Substitutions in an antibody Fv against a bacterial GIY-YIG domain-containing protein

A surface that mixes large nonpolar side chains with charges of both signs poses a double problem for a binder, which must cover the former while leaving the latter paired or in water. The site studied here, on a bacterial GIY-YIG domain-containing protein, was of this kind, with tryptophans, methionine and leucine lying among arginines and glutamates. All structures and binding effects described here were inferred by computation, and none was observed experimentally.

Target sequence: MLMAFYVYIMANRRNGTLYIGSTDDLARRVFEHQSQVRGFTAKYGCTMLVWFERHETRESALIRERRLKEWLRSWKLMLIEESNPDWRDLGSDFLG

Starting Fv: VH: EVQLVESGPGLVKPSETLSLTCTVSRFSVSKHRWTWIRQPPGKGLEWIGGINHKRKTSYSSWAKSRVTISVDTSKNQFSLKLSSVTAADTAVYYCARMPLFITADPEDNNLWGQGTLVTVSS VL: DIQMTQSPSSLSASVGDRVTITCQSIKSLRPNALGWYQQKPGKAPKLLIYEADTLQSGVPSRFSGSGSGTDFTLTISSLQPEDFATYYCAGIDPDRQLWTFGQGTKVEIK

Structure prediction before any mutation:
């Protein structure tokens, strides 16, 4: 069975607080962020999936996640806005 | 399937304006970053400029004084105008979708038109 | 604009040879600002490597990238006939939203 891995960004609003993570089950992980009462995304309300990309291996996803966390905030905003200029919650389309 | 197609005159006279249009299919021109690149015969690639989702343009230093890039959302097109052309502007012109930050998805990163030759000649 | 200089301008090599192409930028680049493209005659360029060292999906493993700061390298570990092409490095200035290509390296098979 082929596994897919994801690097993703959660946000609380347009130009808001960002959370970067990686997972092998994007739908479940997004649901967990939306349901949690503790942790970073609960503290800041980061419940919108605003960006993600698929990776073929866990190692590739982990390396990319680490690199993205080191980017300037302005670069992360540009990354999101080029594909998602309206800051849509992509989880609504994906999970729905 | 070809998703970006350049169109416009293949021959332009010196001192006139070179005008090209890129027709975008499958993607909204209102999103992403849309780019013009040229390649003179036998020479390398030369980035001209681009326009982003907010319609902000960016240009190479040589292009700023002569180039205008714009978007027509009703036709899902973006265009290039290069004024005051000389023989040095003879090139294959490519339109492309080129993200500022490359991603792991090859379909996001590898969207170029076929290119169109524009010759500047009397 | 970022100045990017490739070396060599052209090279000839035999099938099976290890080929190395270098790209030097005048200003230090972060890895996410450096990529490598392959262009075959009559075709648009194709991305091979992004983030300086990461292969694009579908690119053969004989290609690799390395480097940081101002000096970057593309390596083909065992040259194949289909690798006859011109290779370009591309640098990005994200804050100015500018791209620059190196002048290219033509790889010819002996």
């Amino acid at each position: 069975m082929l596994m897919a891995f994801y690097v993703y960004i959660m946000a609380n609003r347009r130009n808001g607080t960002l959370y970067i993570g990686s997972t092998d089950d994007l739908a479940r992980r997004v649901f967990e962020h939306q349901s949690q009462v503790r942790g970073f995304t609960a503290k800041y309300g980061c419940t919108m999936l605003v960006w993600f990309e698929r990776h073929e291996t866990r190692e590739s996803a982990l390396i990319r996640e680490r690199r993205l966390k080191e980017w300037l905030r302005s670069w992360k905003l540009m990354l999101i806005e080029e594909s998602n200029p309206d800051w849509r919650d992509l989880g609504s389309d994906f999970l729905g | 399937e070809v998703q970006l197609v350049e169109s416009g005159p293949g021959l332009v006279k010196p001192s006139e304006t070179l005008s090209l249009t890129c027709t975008v299919s499958r993607f909204s021109v209102s999103k992403h970053r849309w780019t013009w690149i040229r390649q003179p015969p036998g020479k390398g690639l030369e980035w001209i400029g681009g326009i982003n989702h907010k319609r902000k343009t960016s240009y190479s230093s040589w292009a700023k004084s002569r180039v205008t890039i714009s978007v027509d959302t009703s036709k899902n097109q973006f265009s290039l105008k290069l004024s005051s052309v000389t023989a040095a502007d003879t090139a294959v012109y490519y339109c492309a979708r080129m993200p500022l930050f490359i991603t792991a998805d090859p379909e996001d990163n590898n969207l170029w038109g076929q290119g169109t030759l524009v010759t500047v000649s009397s | 604009d970022i100045q990017m200089t490739q070396s060599p301008s052209s090279l000839s090599a035999s099938v099976g040879d290890r080929v190395t192409i270098t790209c030097q930028s005048i200003k230090s680049l972060r890895p996410n600002a450096l990529g490598w493209y392959q262009q075959k005659p009559g075709k648009a360029p194709k991305l091979l490597i992004y983030e300086a060292d990461t292969l694009q999906s579908g690119v053969p493993s004989r290609f690799s990238g390395s480097g940081s700061g101002t000096d970057f390298t593309l390596t083909i570990s065992s040259l194949q006939p289909e690798d006859f092409a011109t290779y370009y490095c591309a640098g990005i200035d994200p804050d100015r939203q500018l791209w620059t290509f190196g002048q290219g390296t033509k790889v010819e098979i002996k």

Residues are numbered sequentially along each chain, without an antibody numbering scheme, and binder residues are labelled heavy or light. At the start, heavy F101 in CDR-H3 lay against target W71, W75, M78 and L79, with other loops meeting the surrounding residues. Each substitution was made in the running best, initially this starting design, and compared with it.

Trial 1. Heavy H32Y replaced a CDR-H1 histidine that touched target S83 and shared a backbone-to-backbone hydrogen bond with target E82. In this binder, H32Y was predicted to leave binding essentially unaltered, and it was not retained. Tyrosine kept both contacts, which suggested that neither depended on the particular ring.

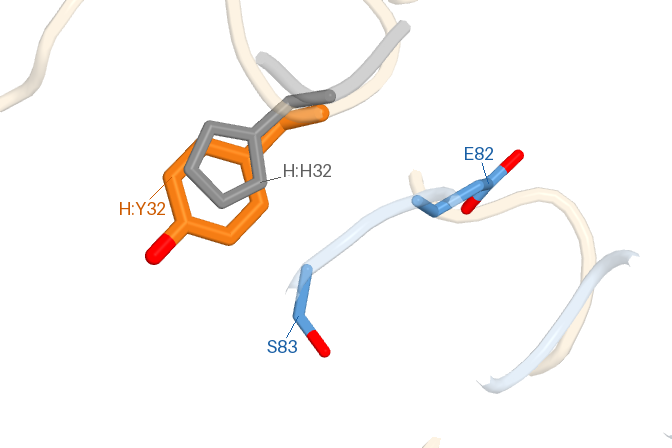
Heavy H32Y beside target E82 and S83, with the old side chain in gray, the new one in orange and target residues in blue. Dashes in these pictures mark polar contacts in a single prediction; the text follows the consensus of the predictions, so the two can differ.

Trial 2. Heavy L100G removed a CDR-H3 leucine that rested on target M78 and hydrogen-bonded through its backbone to target E82. What L100G did to predicted binding was weaken it greatly, and leucine stayed. The complex could no longer be modelled reliably. Glycine offers no nonpolar side chain and frees the backbone, so it may have unsettled the loop beside heavy F101.

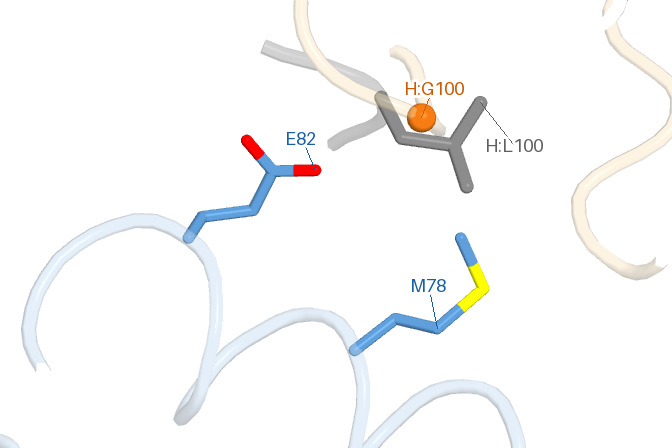
Heavy L100G with target M78 and E82.

Trial 3. Light E51R reversed the charge of a CDR-L2 glutamate that formed salt bridges with target R64 and R67. With E51R, the modelled hold on the target was about the same, so glutamate remained. Arginine paired with target E53 and lay against the similarly charged target R64, while several contacts shifted elsewhere. The new ion pair may have compensated for those it displaced.

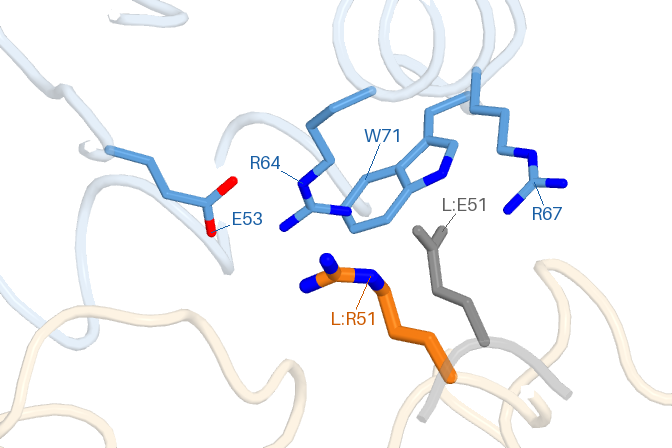
Light E51R among target E53, R64, R67 and W71.

Trial 4. Heavy D108F replaced a CDR-H3 aspartate that had no persistent contact with the target. The D108F change seemed to help predicted binding, and this variant became the running best. Phenylalanine settled against target S83, and light P31 gained contacts with target W71 and W75, while heavy H32 lost its contacts with target E82 and S83. The benefit may have come from added nonpolar coverage, from removing a negative charge near an acidic stretch of the target, or from both.

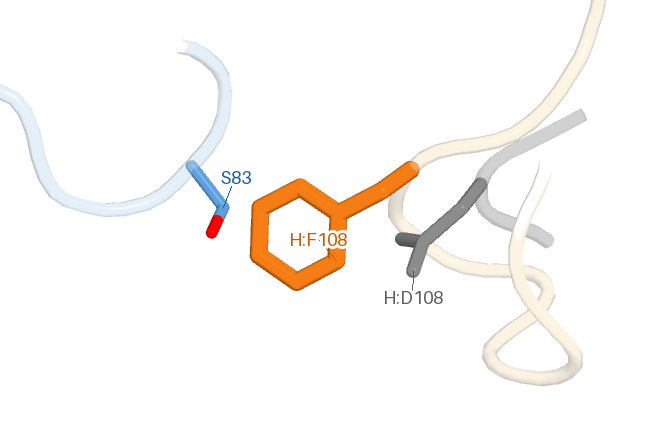
Heavy D108F with target S83.

Trial 5. Light D95W exchanged a CDR-L3 aspartate, hydrogen-bonded to target W75, for tryptophan. D95W in the binder was computed to weaken binding severely and was discarded. No dependable binding arrangement emerged. A carboxylate can accept a hydrogen bond from an indole NH, and the bulky replacement probably forfeited this bond while crowding the site.

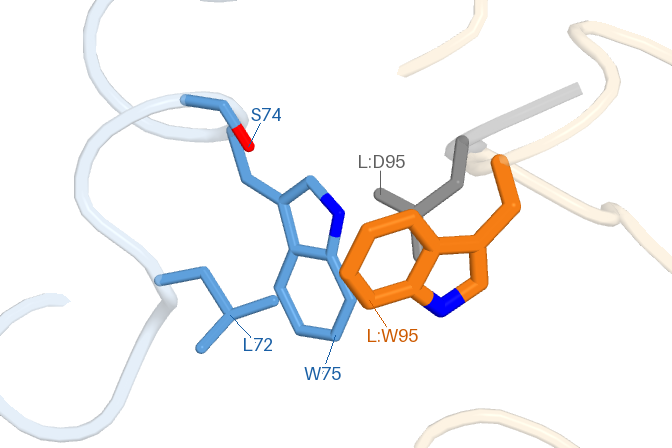
Light D95W near target L72, S74 and W75.

Trial 6. Light E51F returned to the CDR-L2 glutamate, which in the running best was paired with target R64 alone. Against the target, the E51F form was predicted to perform worse than the running best, and it was set aside. The ring touched target R64 and W71 but could form no salt bridge. Since arginine had been tolerated, this position appeared to favor a charge able to find a partner.

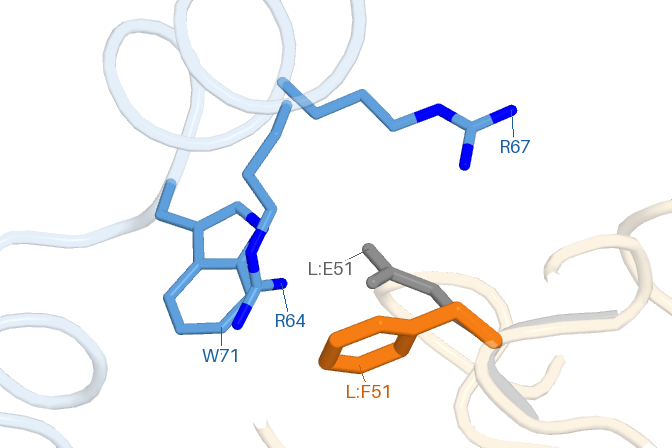
Light E51F among target R64, R67 and W71.

Trial 7. Light R30S shortened a CDR-L1 arginine that lay against target W75. In this binder, R30S reduced predicted binding and was not kept. Serine still reached target W75, but light P31 lost both target tryptophans and heavy F108 lost target S83, despite some contacts gained elsewhere. A long, positively charged side chain suits an indole ring, and its removal may have let the binder shift.

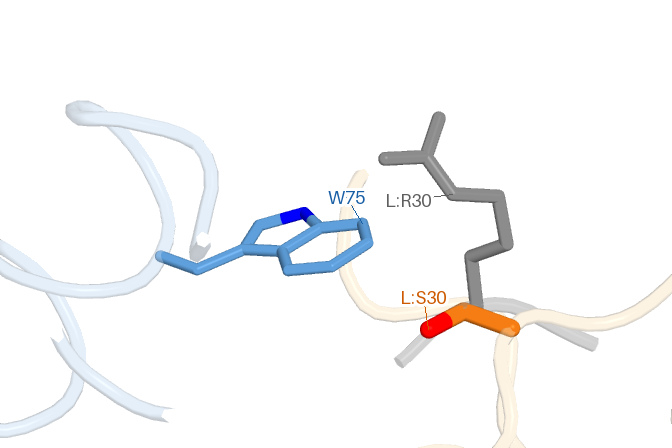
Light R30S with target W75.

Trial 8. Heavy I102E placed a carboxylate at a CDR-H3 position whose backbone hydrogen-bonded to target R64. What I102E did to computed binding was weaken it drastically, so isoleucine was retained. The binder could not be placed with confidence. A backbone bond does not itself require isoleucine, but the new charge may have been poorly solvated or repelled by nearby target E53.

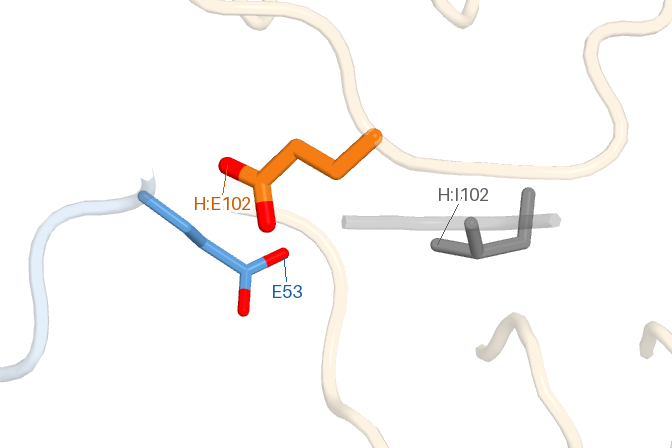
Heavy I102E with target E53.

Trial 9. Heavy T103W enlarged a CDR-H3 threonine that only grazed target W51, E53, R64 and L79. With T103W, the predicted hold on the target was roughly unchanged, and the running best stood. Tryptophan lay against target W51 and S83, heavy K31 gained a salt bridge with target D86, and heavy P99 met target E82. However, heavy F108 lost target S83, so the two rings may have competed for the same surface.

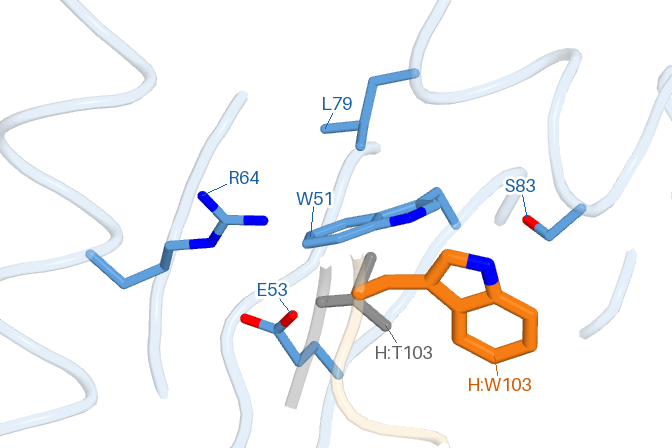
Heavy T103W among target W51, E53, R64, L79 and S83.

Trial 10. Light D53Q neutralized a CDR-L2 aspartate that formed a salt bridge with target R67. The D53Q change seemed to hurt modelled binding and was dropped. Glutamine still touched the arginine, but without an ion pair, implying that the charge mattered more than contact alone.

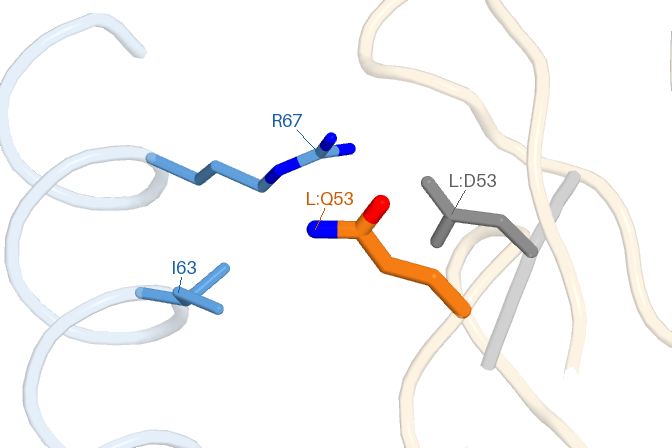
Light D53Q near target I63 and R67.

Trial 11. Heavy D105N converted a CDR-H3 aspartate with no lasting target contact into its amide. D105N in the binder was predicted to strengthen binding, and it joined heavy D108F in the running best. Asparagine made no lasting contact either, so the contacts did not explain the gain. Reduced long-range repulsion from the target's acidic residues was one possibility.

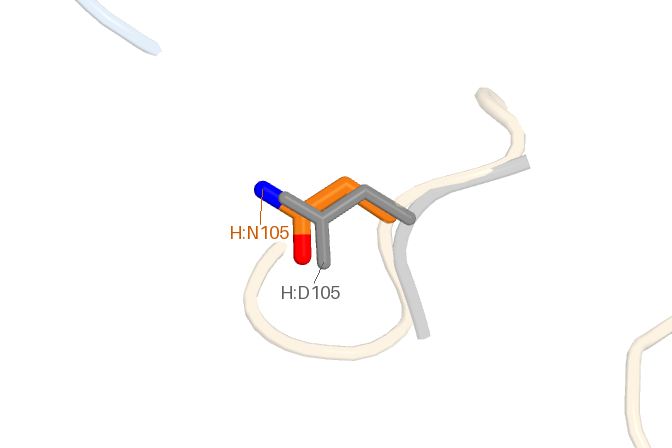
Heavy D105N, with no target residue near enough to be drawn.

Trial 12. Light N32V altered a CDR-L1 asparagine that had touched target W71 at the start but no longer did so consistently. Against the target, the N32V form was predicted to perform on a par with the running best, and it was not adopted. Valine met target W71 and W75 while light P31 lost both, apparently trading one nonpolar contact surface for another.

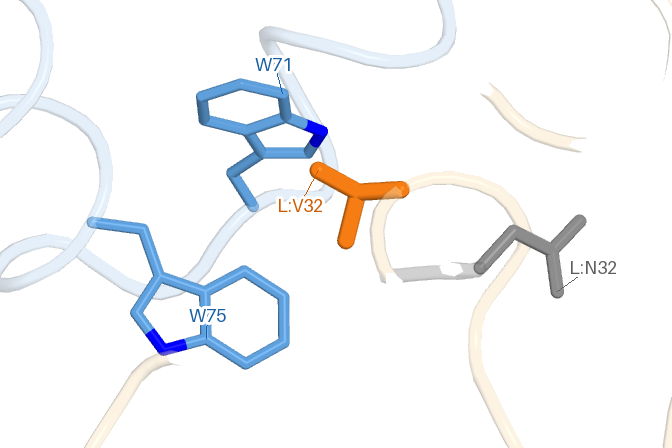
Light N32V with target W71 and W75.

Trial 13. Light P31L replaced the CDR-L1 proline that rested against target W71 and W75. In this binder, P31L sharply reduced predicted binding and was rejected. Leucine touched the same tryptophans, leaving the loss unexplained by contacts. Proline's compact ring and restricted backbone may have maintained a loop shape that leucine could not.

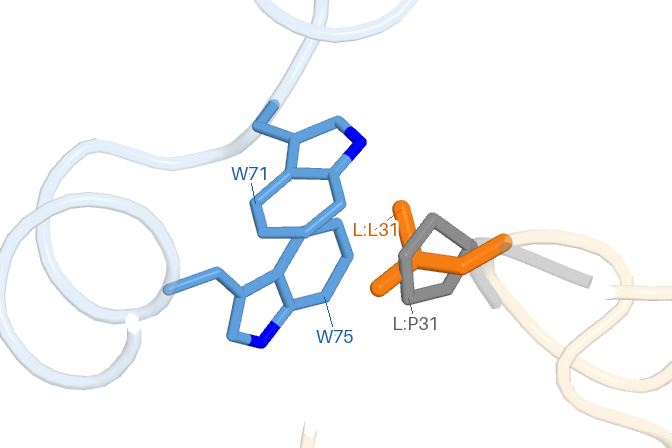
Light P31L with target W71 and W75.

Trial 14. Heavy L100P revisited the CDR-H3 leucine, whose one persistent contact was now its backbone hydrogen bond to target E82. What L100P did to predicted binding was weaken it greatly, and leucine again stayed. No reliable model of the complex resulted. Proline restricts the backbone and lacks an amide hydrogen, so together with glycine it suggested a need for ordinary backbone geometry here.

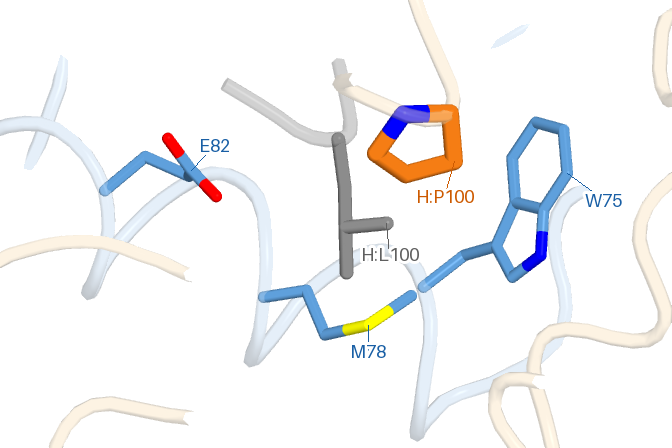
Heavy L100P near target W75, M78 and E82.

Trial 15. Heavy K54R exchanged one base for another at a CDR-H2 position paired with target E81. With K54R, the computed hold on the target was much the same, and lysine was kept. The salt bridge survived and heavy H53 gained a hydrogen bond to target E81, but the arginine also approached positively charged target R14. These effects may have cancelled.

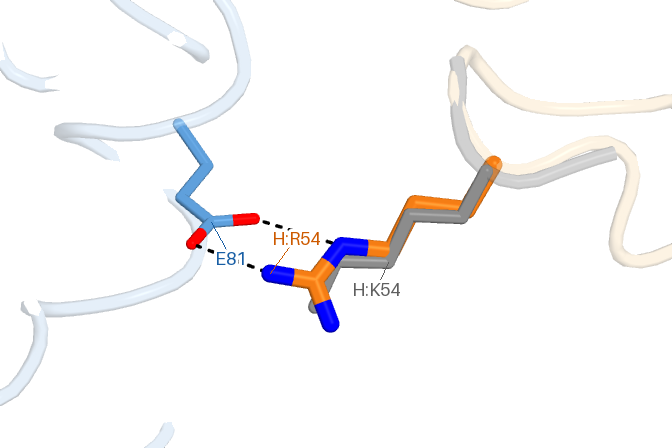
Heavy K54R with target E81.

Trial 16. Heavy R33Q removed the charge of a CDR-H1 arginine that formed a salt bridge with target E82. The R33Q change seemed to hurt predicted binding and was not carried forward. Glutamine scarcely reached the glutamate. Heavy H32 gained hydrogen bonds to the backbone of target E82, but these apparently did not make up for the ion pair.

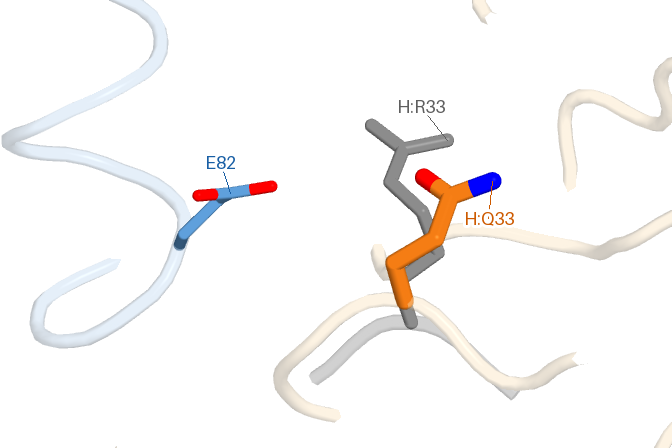
Heavy R33Q with target E82.

Trial 17. Light D95Y put tyrosine in place of the CDR-L3 aspartate hydrogen-bonded to target W75. D95Y in the binder was predicted to weaken binding greatly and was discarded. Tyrosine made no consistent contact, light P31 lost both target tryptophans, and heavy F101 lost target L79. As with tryptophan, a large ring in place of the small acceptor seemed to disturb the wider interface.

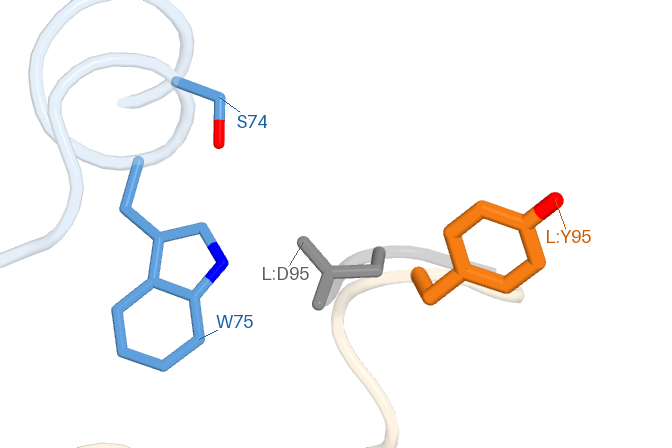
Light D95Y near target S74 and W75.

Trial 18. Light R30F introduced an aromatic ring in place of the CDR-L1 arginine lying against target W75. Against the target, the R30F form was predicted to perform worse than the running best, so arginine remained. Phenylalanine touched target W75 and also target E70. Both it and serine had reached the tryptophan yet fallen short, which pointed to arginine's charge or flexible reach as the useful property.

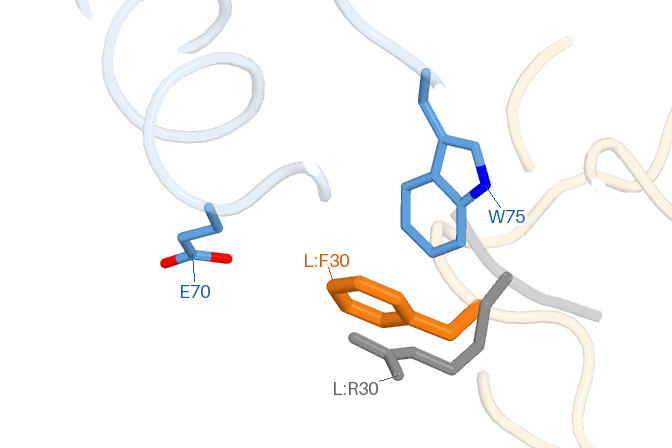
Light R30F with target E70 and W75.

The best design overall was heavy D108F+D105N. It was predicted to bind far better than the starting Fv, although its modelled interface was only moderately certain.

Final Fv: VH: EVQLVESGPGLVKPSETLSLTCTVSRFSVSKHRWTWIRQPPGKGLEWIGGINHKRKTSYSSWAKSRVTISVDTSKNQFSLKLSSVTAADTAVYYCARMPLFITANPEFNNLWGQGTLVTVSS VL: DIQMTQSPSSLSASVGDRVTITCQSIKSLRPNALGWYQQKPGKAPKLLIYEADTLQSGVPSRFSGSGSGTDFTLTISSLQPEDFATYYCAGIDPDRQLWTFGQGTKVEIK

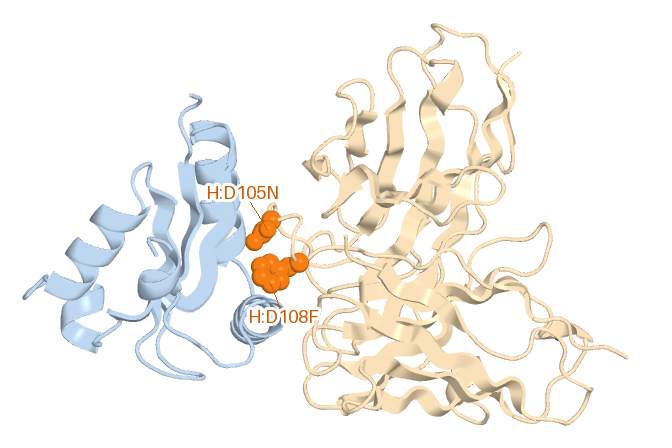
The whole final complex, with the target in pale blue, the binder in pale orange and the side chains that differ from the start as orange spheres.

The predictions favored a nonpolar center surrounded by matched polar groups. Heavy F101, which was never varied, covered target W71, W75, M78 and L79, while the backbone of heavy L100, F101, I102 and A104 hydrogen-bonded to target E82, R64 and E53. In this loop, leucine was preferred at heavy 100, isoleucine at 102, neutral asparagine at 105 and phenylalanine at 108. Around the target's tryptophans, the light chain was best served by arginine at 30, proline at 31 and a small hydrogen-bond acceptor, aspartate, at 95. The favored charges were positive at heavy 33 and 54, facing target E82 and E81, negative at light 53, facing target R67, and of either sign at light 51, which could reach target R64 or E53.

The predictions argued against glycine or proline at heavy 100, an acid at heavy 102, leucine at light 31, large rings at light 95, and neutral replacements at heavy 33 or light 30, 51 and 53. Extra bulk or nonpolar surface at heavy 103 and light 32 offered no expected gain where it merely took over a neighbor's contacts.